# Designing a nanobody against arsenate reductase

A glutamate on a helix stands out in a largely uncharged patch of arsenate reductase from Alphaproteobacteria, the target of a 125-residue nanobody. Every structure and binding outcome here is computed, not measured.

Target sequence: MEYSLIYYPKCSTCVKGLALLHEHGMKPQLINYMTEGLSETQIAQIGRMIGSVRAIIREKTAIEKGVELDQSDDALIAAIVSDLSLLQRPILIKVDEAIVGRPIEAMLALK

Starting nanobody: QVQLVESGGGLVQAGGSLRLSCAASGRTSSLNASGWFRQAPGKEREFVAAILHNIGFTYYADSVKGRFTISRDNAKNTVYLQMNSLKPEDTAVYYCAARSDPYGERRTPEDYDYWGQGTQVTVSS

Folding the sequences together gives this model.
Amino acid sequence: MEYSLIYYPKCSTCVKGLALLHEHGMKPQLINYMTEGLSETQIAQIGRMIGSVRAIIREKTAIEKGVELDQSDDALIAAIVSDLSLLQRPILIKVDEAIVGRPIEAMLALK
Amino acid sequence: QVQLVESGGGLVQAGGSLRLSCAASGRTSSLNASGWFRQAPGKEREFVAAILHNIGFTYYADSVKGRFTISRDNAKNTVYLQMNSLKPEDTAVYYCAARSDPYGERRTPEDYDYWGQGTQVTVSS
Repeated sequence: MEYSLIYYPKCSTCVKGLALLHEHGMKPQLINYMTEGLSETQIAQIGRMIGSVRAIIREKTAIEKGVELDQSDDALIAAIVSDLSLLQRPILIKVDEAIVGRPIEAMLALK
Repeated sequence: QVQLVESGGGLVQAGGSLRLSCAASGRTSSLNASGWFRQAPGKEREFVAAILHNIGFTYYADSVKGRFTISRDNAKNTVYLQMNSLKPEDTAVYYCAARSDPYGERRTPEDYDYWGQGTQVTVSS
């Protein structure tokens, strides 16, 4: 098993993304991060794998909650740890590479 | 089929350290996570720690955070639990567990497919 998916079952993009991955023979281990949590170290690792902490923030949600998007990477990571609803999803991880599934087809690049 | 064998248990004084090992053999390539659980007499089996094989994410029970460290040696198919600052409350039989099902919860013993026989850890005051 070589894939993991940062996933929230109430997110329609996550549900559609998982179905797409299954259609292509990919069977990721699911990480329901809203139930299991994510540490600051894990969020930082995801940011490094993608190459951008800004890319893993749900910008509309951040604006709604008054979170400043022009903060340092460390501050943005801390904000996400404090409120995991700020985390963009789904995120497909293969070993040390990661892709945000927006659009969901982008995740097929890790096949 | 997968077989799990724990080692490294024993008697230790409070404040001491132990390192548990869990060697996996058989069809180990299908495994995606490993965990440690423990059971004290008269209590339910409880989650201690888990590690995801492919990305190395770790999970800990609140009672052991900062004291215990789970790690994995991929080449040896061996999972470790480094236990520091041991307390009498850590006394239990420690079980290694592993799973191939991608859809279960890491903290839930029912979601693990394979189990070791357990190793006793006794922490004296």

That glutamate is target E36. Residues belong to the nanobody unless marked as the target's, and numbering is sequential, not by an antibody scheme. Each mutant is built on and compared with the baseline, the best design so far.

## Y103F/T108R

Problem: In CDR3, Y103 hydrogen-bonds to target H22 and rests against target H22 and L30; T108 has no lasting contact. What is the expected effect of Y103F/T108R?

Solution: It is expected to enhance binding and becomes the baseline. F103 keeps only target L30, R108 stays clear, and F57 gains target I31. The hydrogen bond seems dispensable, but neither mutation can be credited alone.

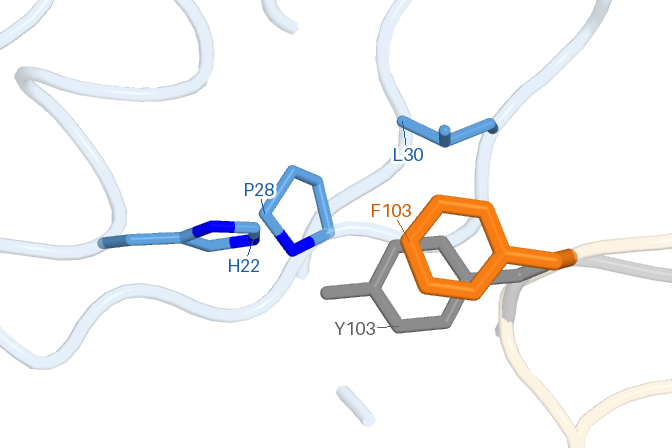
Y103F beside target H22, P28 and L30, with the old side chain gray, the new one orange and target residues blue. Each close-up shows one of several predicted models, with close polar atoms joined by dashes; some don't hold up in repeat predictions, and the text doesn't count them.

## F57Y/P102T

Problem: F57 in CDR2 nestles against target I31, L38, Q42 and I46. P102 in CDR3 touches target M1 and pairs backbones with target L30. Is F57Y/P102T a gain or a loss?

Solution: Seemingly a large loss, with no reliable complex predicted. The added hydroxyl may suit the greasy patch poorly, or the loop may need proline's rigidity.

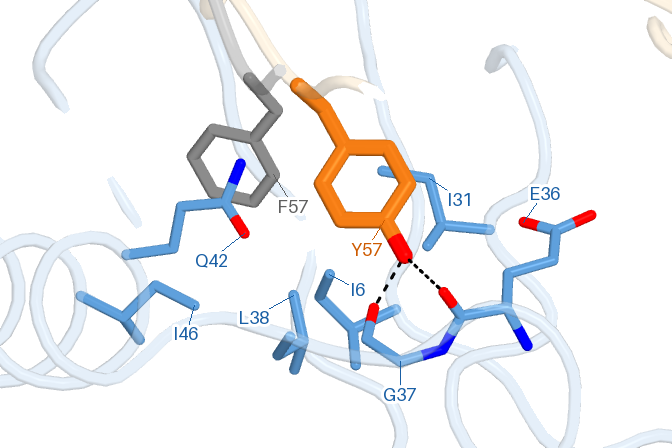
F57Y with target I31, L38, Q42 and I46.

## L52F/Y59S

Problem: In CDR2, L52 lies against target Q29 and I31, and Y59 against target E36. If we introduce L52F/Y59S, should we expect improvement?

Solution: No, expect a steep decline, with no dependable placement. Phenylalanine may crowd the target's strand, while serine probably surrenders tyrosine's packing.

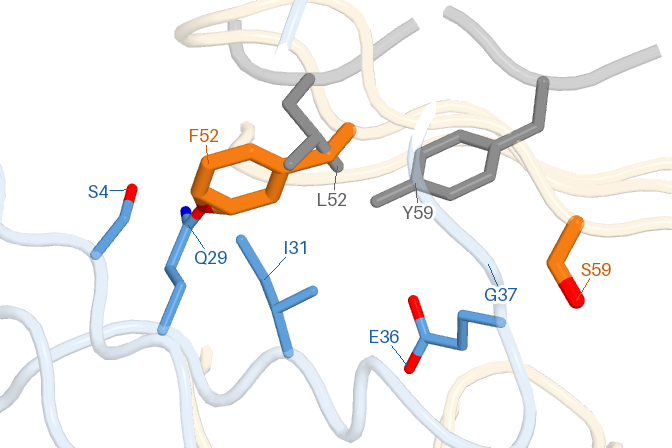
L52F/Y59S with target Q29, I31 and E36.

## A33Q/L52S

Problem: A33 in CDR1 grazes target Q29, while L52 contacts target Q29 and I31. What should A33Q/L52S do to binding?

Solution: It is expected to diminish binding greatly, and the pose becomes uncertain. Serine likely removes hydrophobic cover from target I31, and glutamine may not fit.

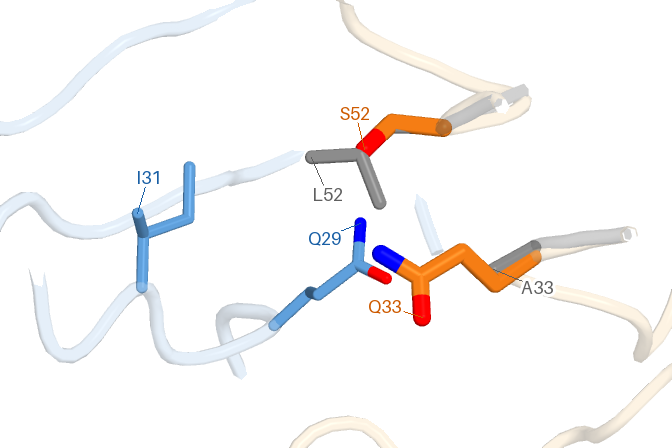
A33Q/L52S overlaid on the baseline pose, with target Q29 and I31.

## L52I

Problem: L52 sits against the strand bearing target Q29 and I31. Would L52I be a gain or a loss?

Solution: A predicted gain, and it is carried forward. I52 touches only target I31, F57 loses that contact, and E105 settles against target E36. Isoleucine's branching may fit the strand better, though the contacts alone don't explain the gain.

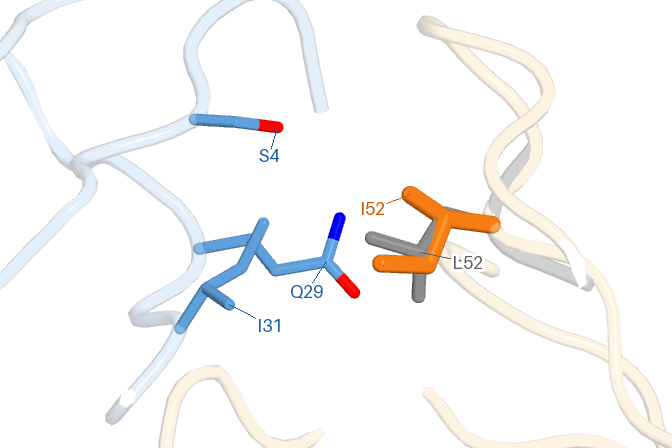
L52I with target S4, Q29 and I31.

## I55E

Problem: I55 in CDR2 leans on target S4 and I93. Should we expect I55E to improve the binder?

Solution: No, expect a sharp decline, with no credible binding mode. A carboxylate against target I93 would probably shed water without finding a compensating partner.

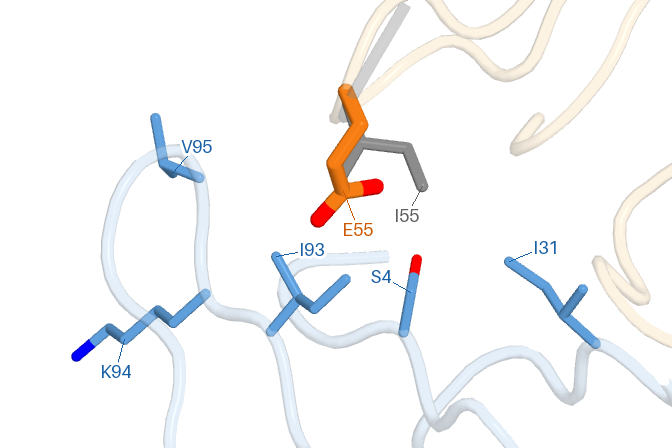
I55E overlaid on the baseline pose, with target S4, I93 and V95.

## S29A/N32G/R99Q/E105Q

Problem: In CDR1, S29 has no stable contact and N32 touches target Q29. In CDR3, R99 is unengaged, while E105 hydrogen-bonds to target T35 and abuts target E36. What effect is expected from S29A/N32G/R99Q/E105Q?

Solution: Binding is expected to strengthen, and all four mutations enter the baseline. A29 pairs backbones with target M1, while G32, Q99 and Q105 only brush the target. F57, P102 and F103 pick up target I31, M1 and L18, respectively. Removing a negative charge beside target E36 plausibly helps, but that effect isn't isolated.

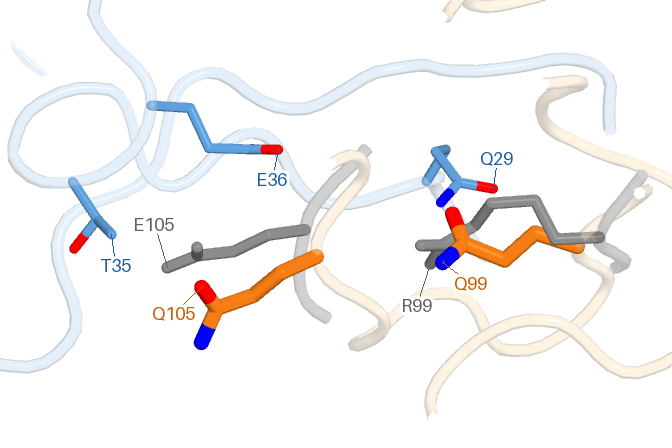
E105Q and R99Q with target Q29, T35 and E36.

## I52A/F57E/Q99Y/G104F

Problem: I52 touches target I31, F57 covers target I31, L38, Q42 and I46, and Q99 and G104 skim target Q29. Is I52A/F57E/Q99Y/G104F a gain or a loss?

Solution: Seemingly a heavy loss, as no trustworthy complex is predicted. CDR2 gives up hydrophobic bulk and CDR3 must accommodate new rings; either could be responsible.

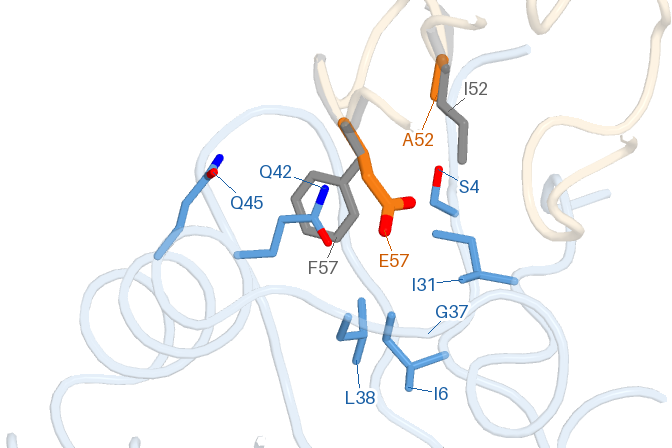
F57E and I52A overlaid on the baseline pose, with target I31, L38 and Q42.

## G32I/F57L

Problem: G32 just reaches target M1 and Q29, and F57 spans target I31, L38, Q42 and I46. Should G32I/F57L bring improvement?

Solution: No, expect a major decline, with the placement unresolved. Leucine may underfill the ring's space, or isoleucine may crowd CDR1.

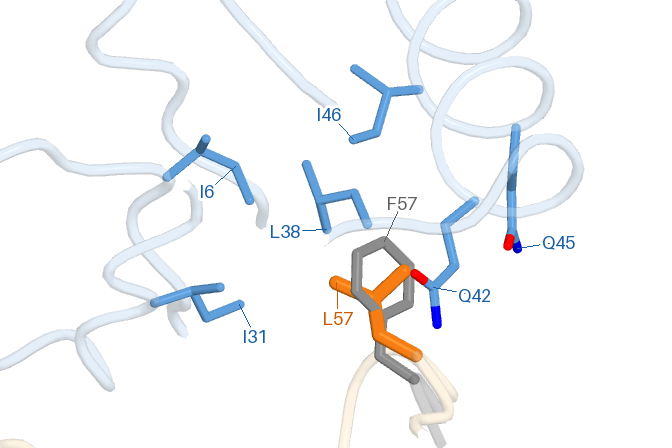
F57L with target I31, L38, Q42 and I46.

## R106L

Problem: R106 in CDR3 forms a salt bridge with target E36, a hydrogen bond to it through its own backbone, and another to target L30's backbone. What is the expected effect of R106L?

Solution: It is expected to diminish binding. L106 keeps the backbone bond and rests on target E36, but arginine's side-chain bonds vanish, the likely cause. P102 also loses target M1 and L30, and F57 loses target I31; new contacts from A33, I52 and Y59 apparently don't compensate.

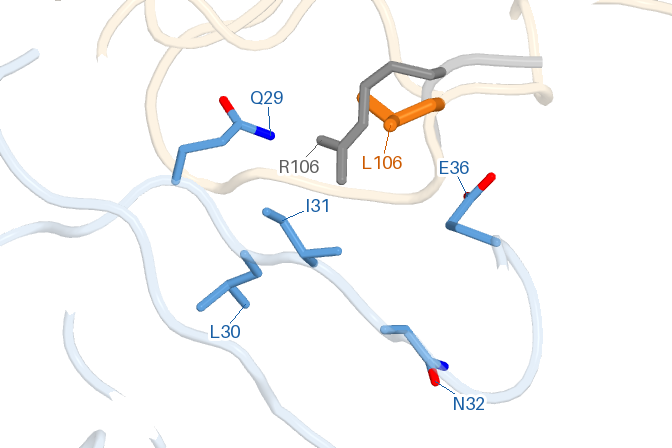
R106L with target L30, N32 and E36.

## A29S/H53W

Problem: A29 pairs backbones with target M1, and H53 in CDR2 has no regular partner. Is A29S/H53W a gain or a loss?

Solution: Seemingly neither; the prediction is a wash, and the baseline stays. S29 keeps a bond that needs no particular side chain, W53 remains unengaged, and P102's backbone gains a hydrogen bond to target Q29.

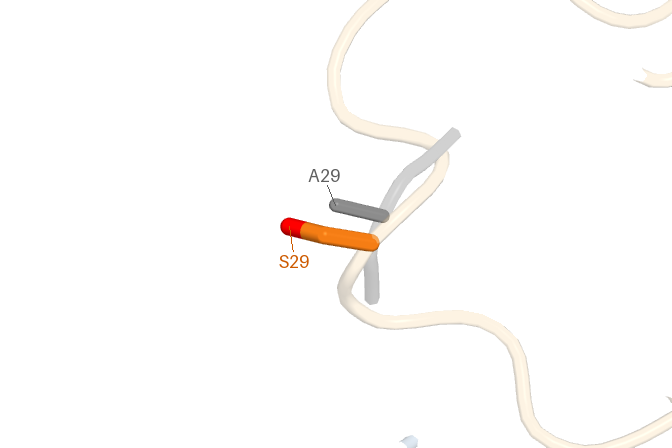
A29S, with no target residue near enough to draw.

## F103E

Problem: F103 rests on target L18 and L30. If we introduce F103E, should the binder improve?

Solution: No, expect no meaningful change, so F103 stays. E103 loses target L18 but keeps L30, perhaps through its methylene groups while its charge stays in water.

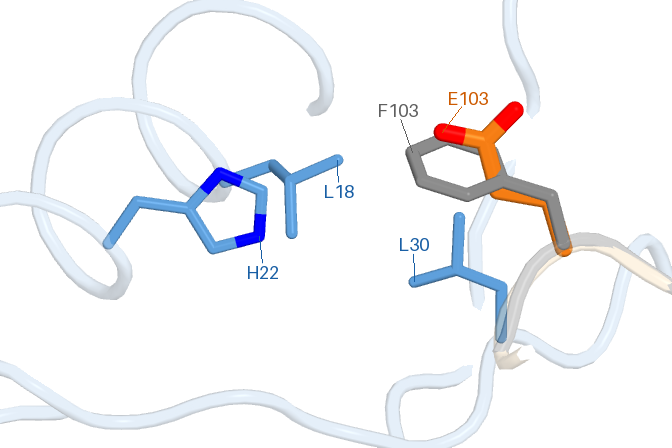
F103E with target L18, H22 and L30.

## S30R/I55L/F57L/P102Y

Problem: S30 in CDR1 grazes target M1, I55 meets target S4 and I93, F57 occupies the patch around target L38, and P102 engages target M1 and L30. What should S30R/I55L/F57L/P102Y do?

Solution: It is expected to weaken binding severely, leaving no convincing pose. Reshaping CDR2's hydrophobic side chains while loosening CDR3 may spoil the fit, but blame can't be apportioned.

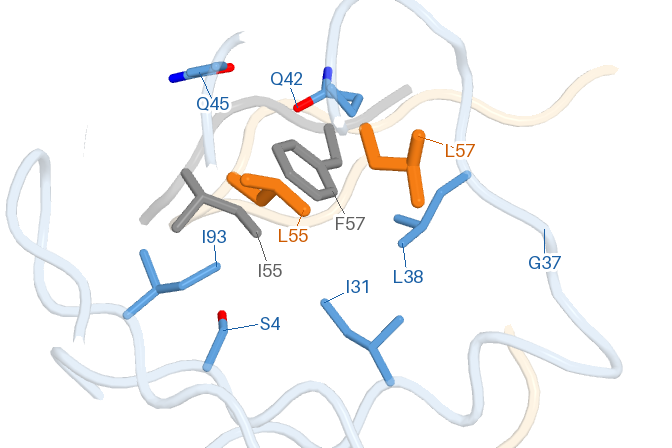
F57L and I55L with target S4, L38, Q42 and I93.

## G32A/F57L

Problem: G32 lightly touches target M1 and Q29, while F57 contacts target I31, L38, Q42 and I46. Is G32A/F57L a gain or a loss?

Solution: Seemingly a large loss, with no reliable docking predicted. Alanine adds only a methyl where asparagine once fitted, so suspicion falls on F57L, although glycine's flexibility could matter.

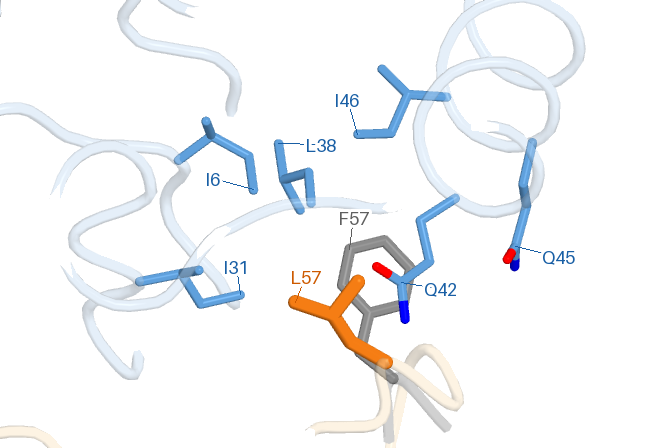
F57L with target I6, I31, L38 and I46.

## N54L/F57L/P102W/R106S

Problem: N54 in CDR2 hydrogen-bonds to target S4 and target E2's backbone. F57 covers the patch around target L38, P102 pairs with target L30, and R106 bridges to target E36. Should we expect N54L/F57L/P102W/R106S to help?

Solution: No, expect a drastic decline, with the pose in doubt. Leucine and serine cannot reproduce those polar links, which probably compounds the altered packing.

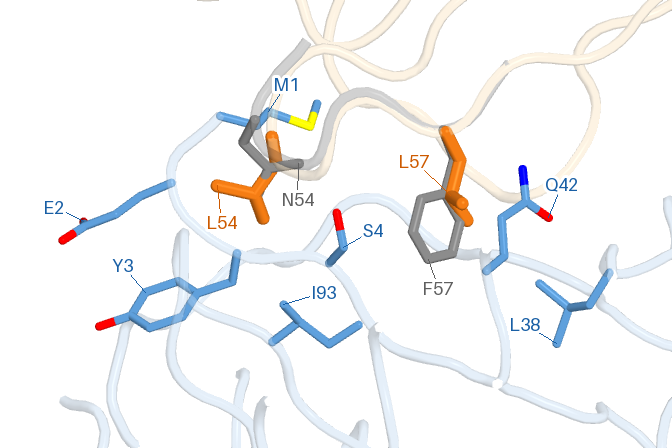
N54L and F57L overlaid on the baseline pose, with target E2, S4, L38 and Q42.

## G32S/I55G/Q105T/R106L

Problem: G32 skims target M1 and Q29, and Q105 skims target T35 and E36. I55 touches target S4 and I93, and R106 holds target L30 and E36. What is expected of G32S/I55G/Q105T/R106L?

Solution: Binding is expected to fall steeply, with no dependable complex. R106L alone costs less, so the other mutations likely add damage, most plausibly I55G by uncovering target I93.

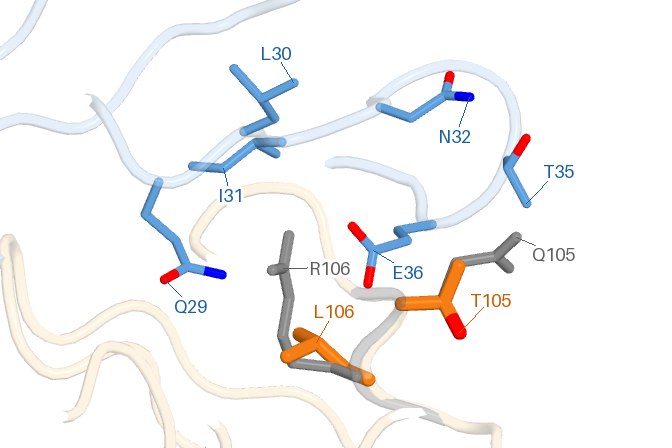
R106L and Q105T overlaid on the baseline pose, with target L30, T35 and E36.

## Q99N/R106I

Problem: Q99 brushes target Q29, and R106 bonds to target E36 and target L30's backbone. Is Q99N/R106I a gain or a loss?

Solution: A predicted loss. N99 still brushes target Q29, while I106 keeps its backbone bond and rests on target E36. P102's pairing with target L30 disappears, along with some F57 and F103 packing, despite gains including a salt bridge from D101 to target K27. The resemblance to R106L implicates the missing arginine.

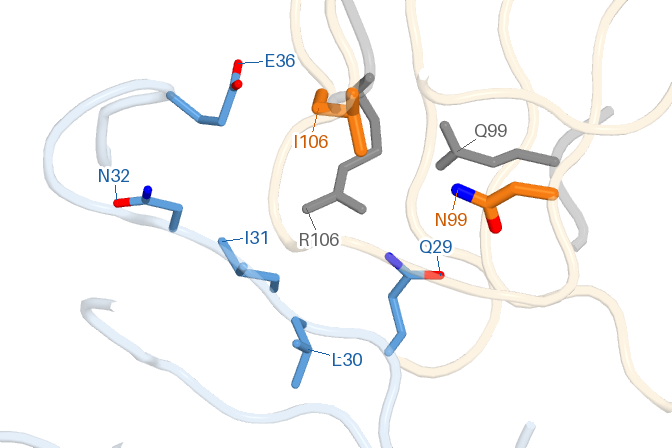
R106I and Q99N with target Q29, L30 and E36.

## What the target wants

The best design carries S29A/N32G/L52I/R99Q/Y103F/E105Q/T108R. It is predicted to bind far better than the start, with a confidently modelled interface.

Final nanobody: QVQLVESGGGLVQAGGSLRLSCAASGRTASLGASGWFRQAPGKEREFVAAIIHNIGFTYYADSVKGRFTISRDNAKNTVYLQMNSLKPEDTAVYYCAAQSDPFGQRRRPEDYDYWGQGTQVTVSS

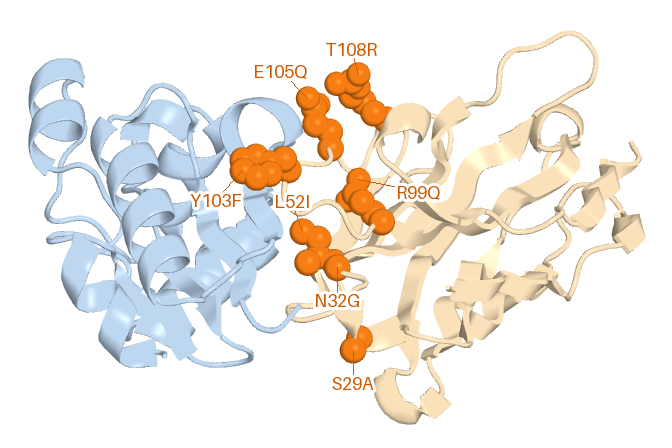
The final complex, with the target pale blue, the nanobody pale orange and mutated side chains as orange spheres.

The predictions favor a hydrophobic CDR2: isoleucine at 52 against target I31, isoleucine at 55 against target I93, and phenylalanine at 57 over target I31, L38, Q42 and I46. Every mutant replacing F57 fares badly, though each carries other mutations too.

They also favor arginine at 106 for target E36 and L30's backbone, and possibly a neutral residue at 105. N54 hydrogen-bonds to target E2 and S4, Y59 rests on target E36, and backbone bonds join A29 and L31 to target M1, T58 to target Q42, and P102 to target L30. Positions 29, 53 and 103 appear tolerant.

On these predictions, avoid negative charge at 55 and aliphatic replacements at 106, and be wary of resizing 52 or replacing F57 or P102.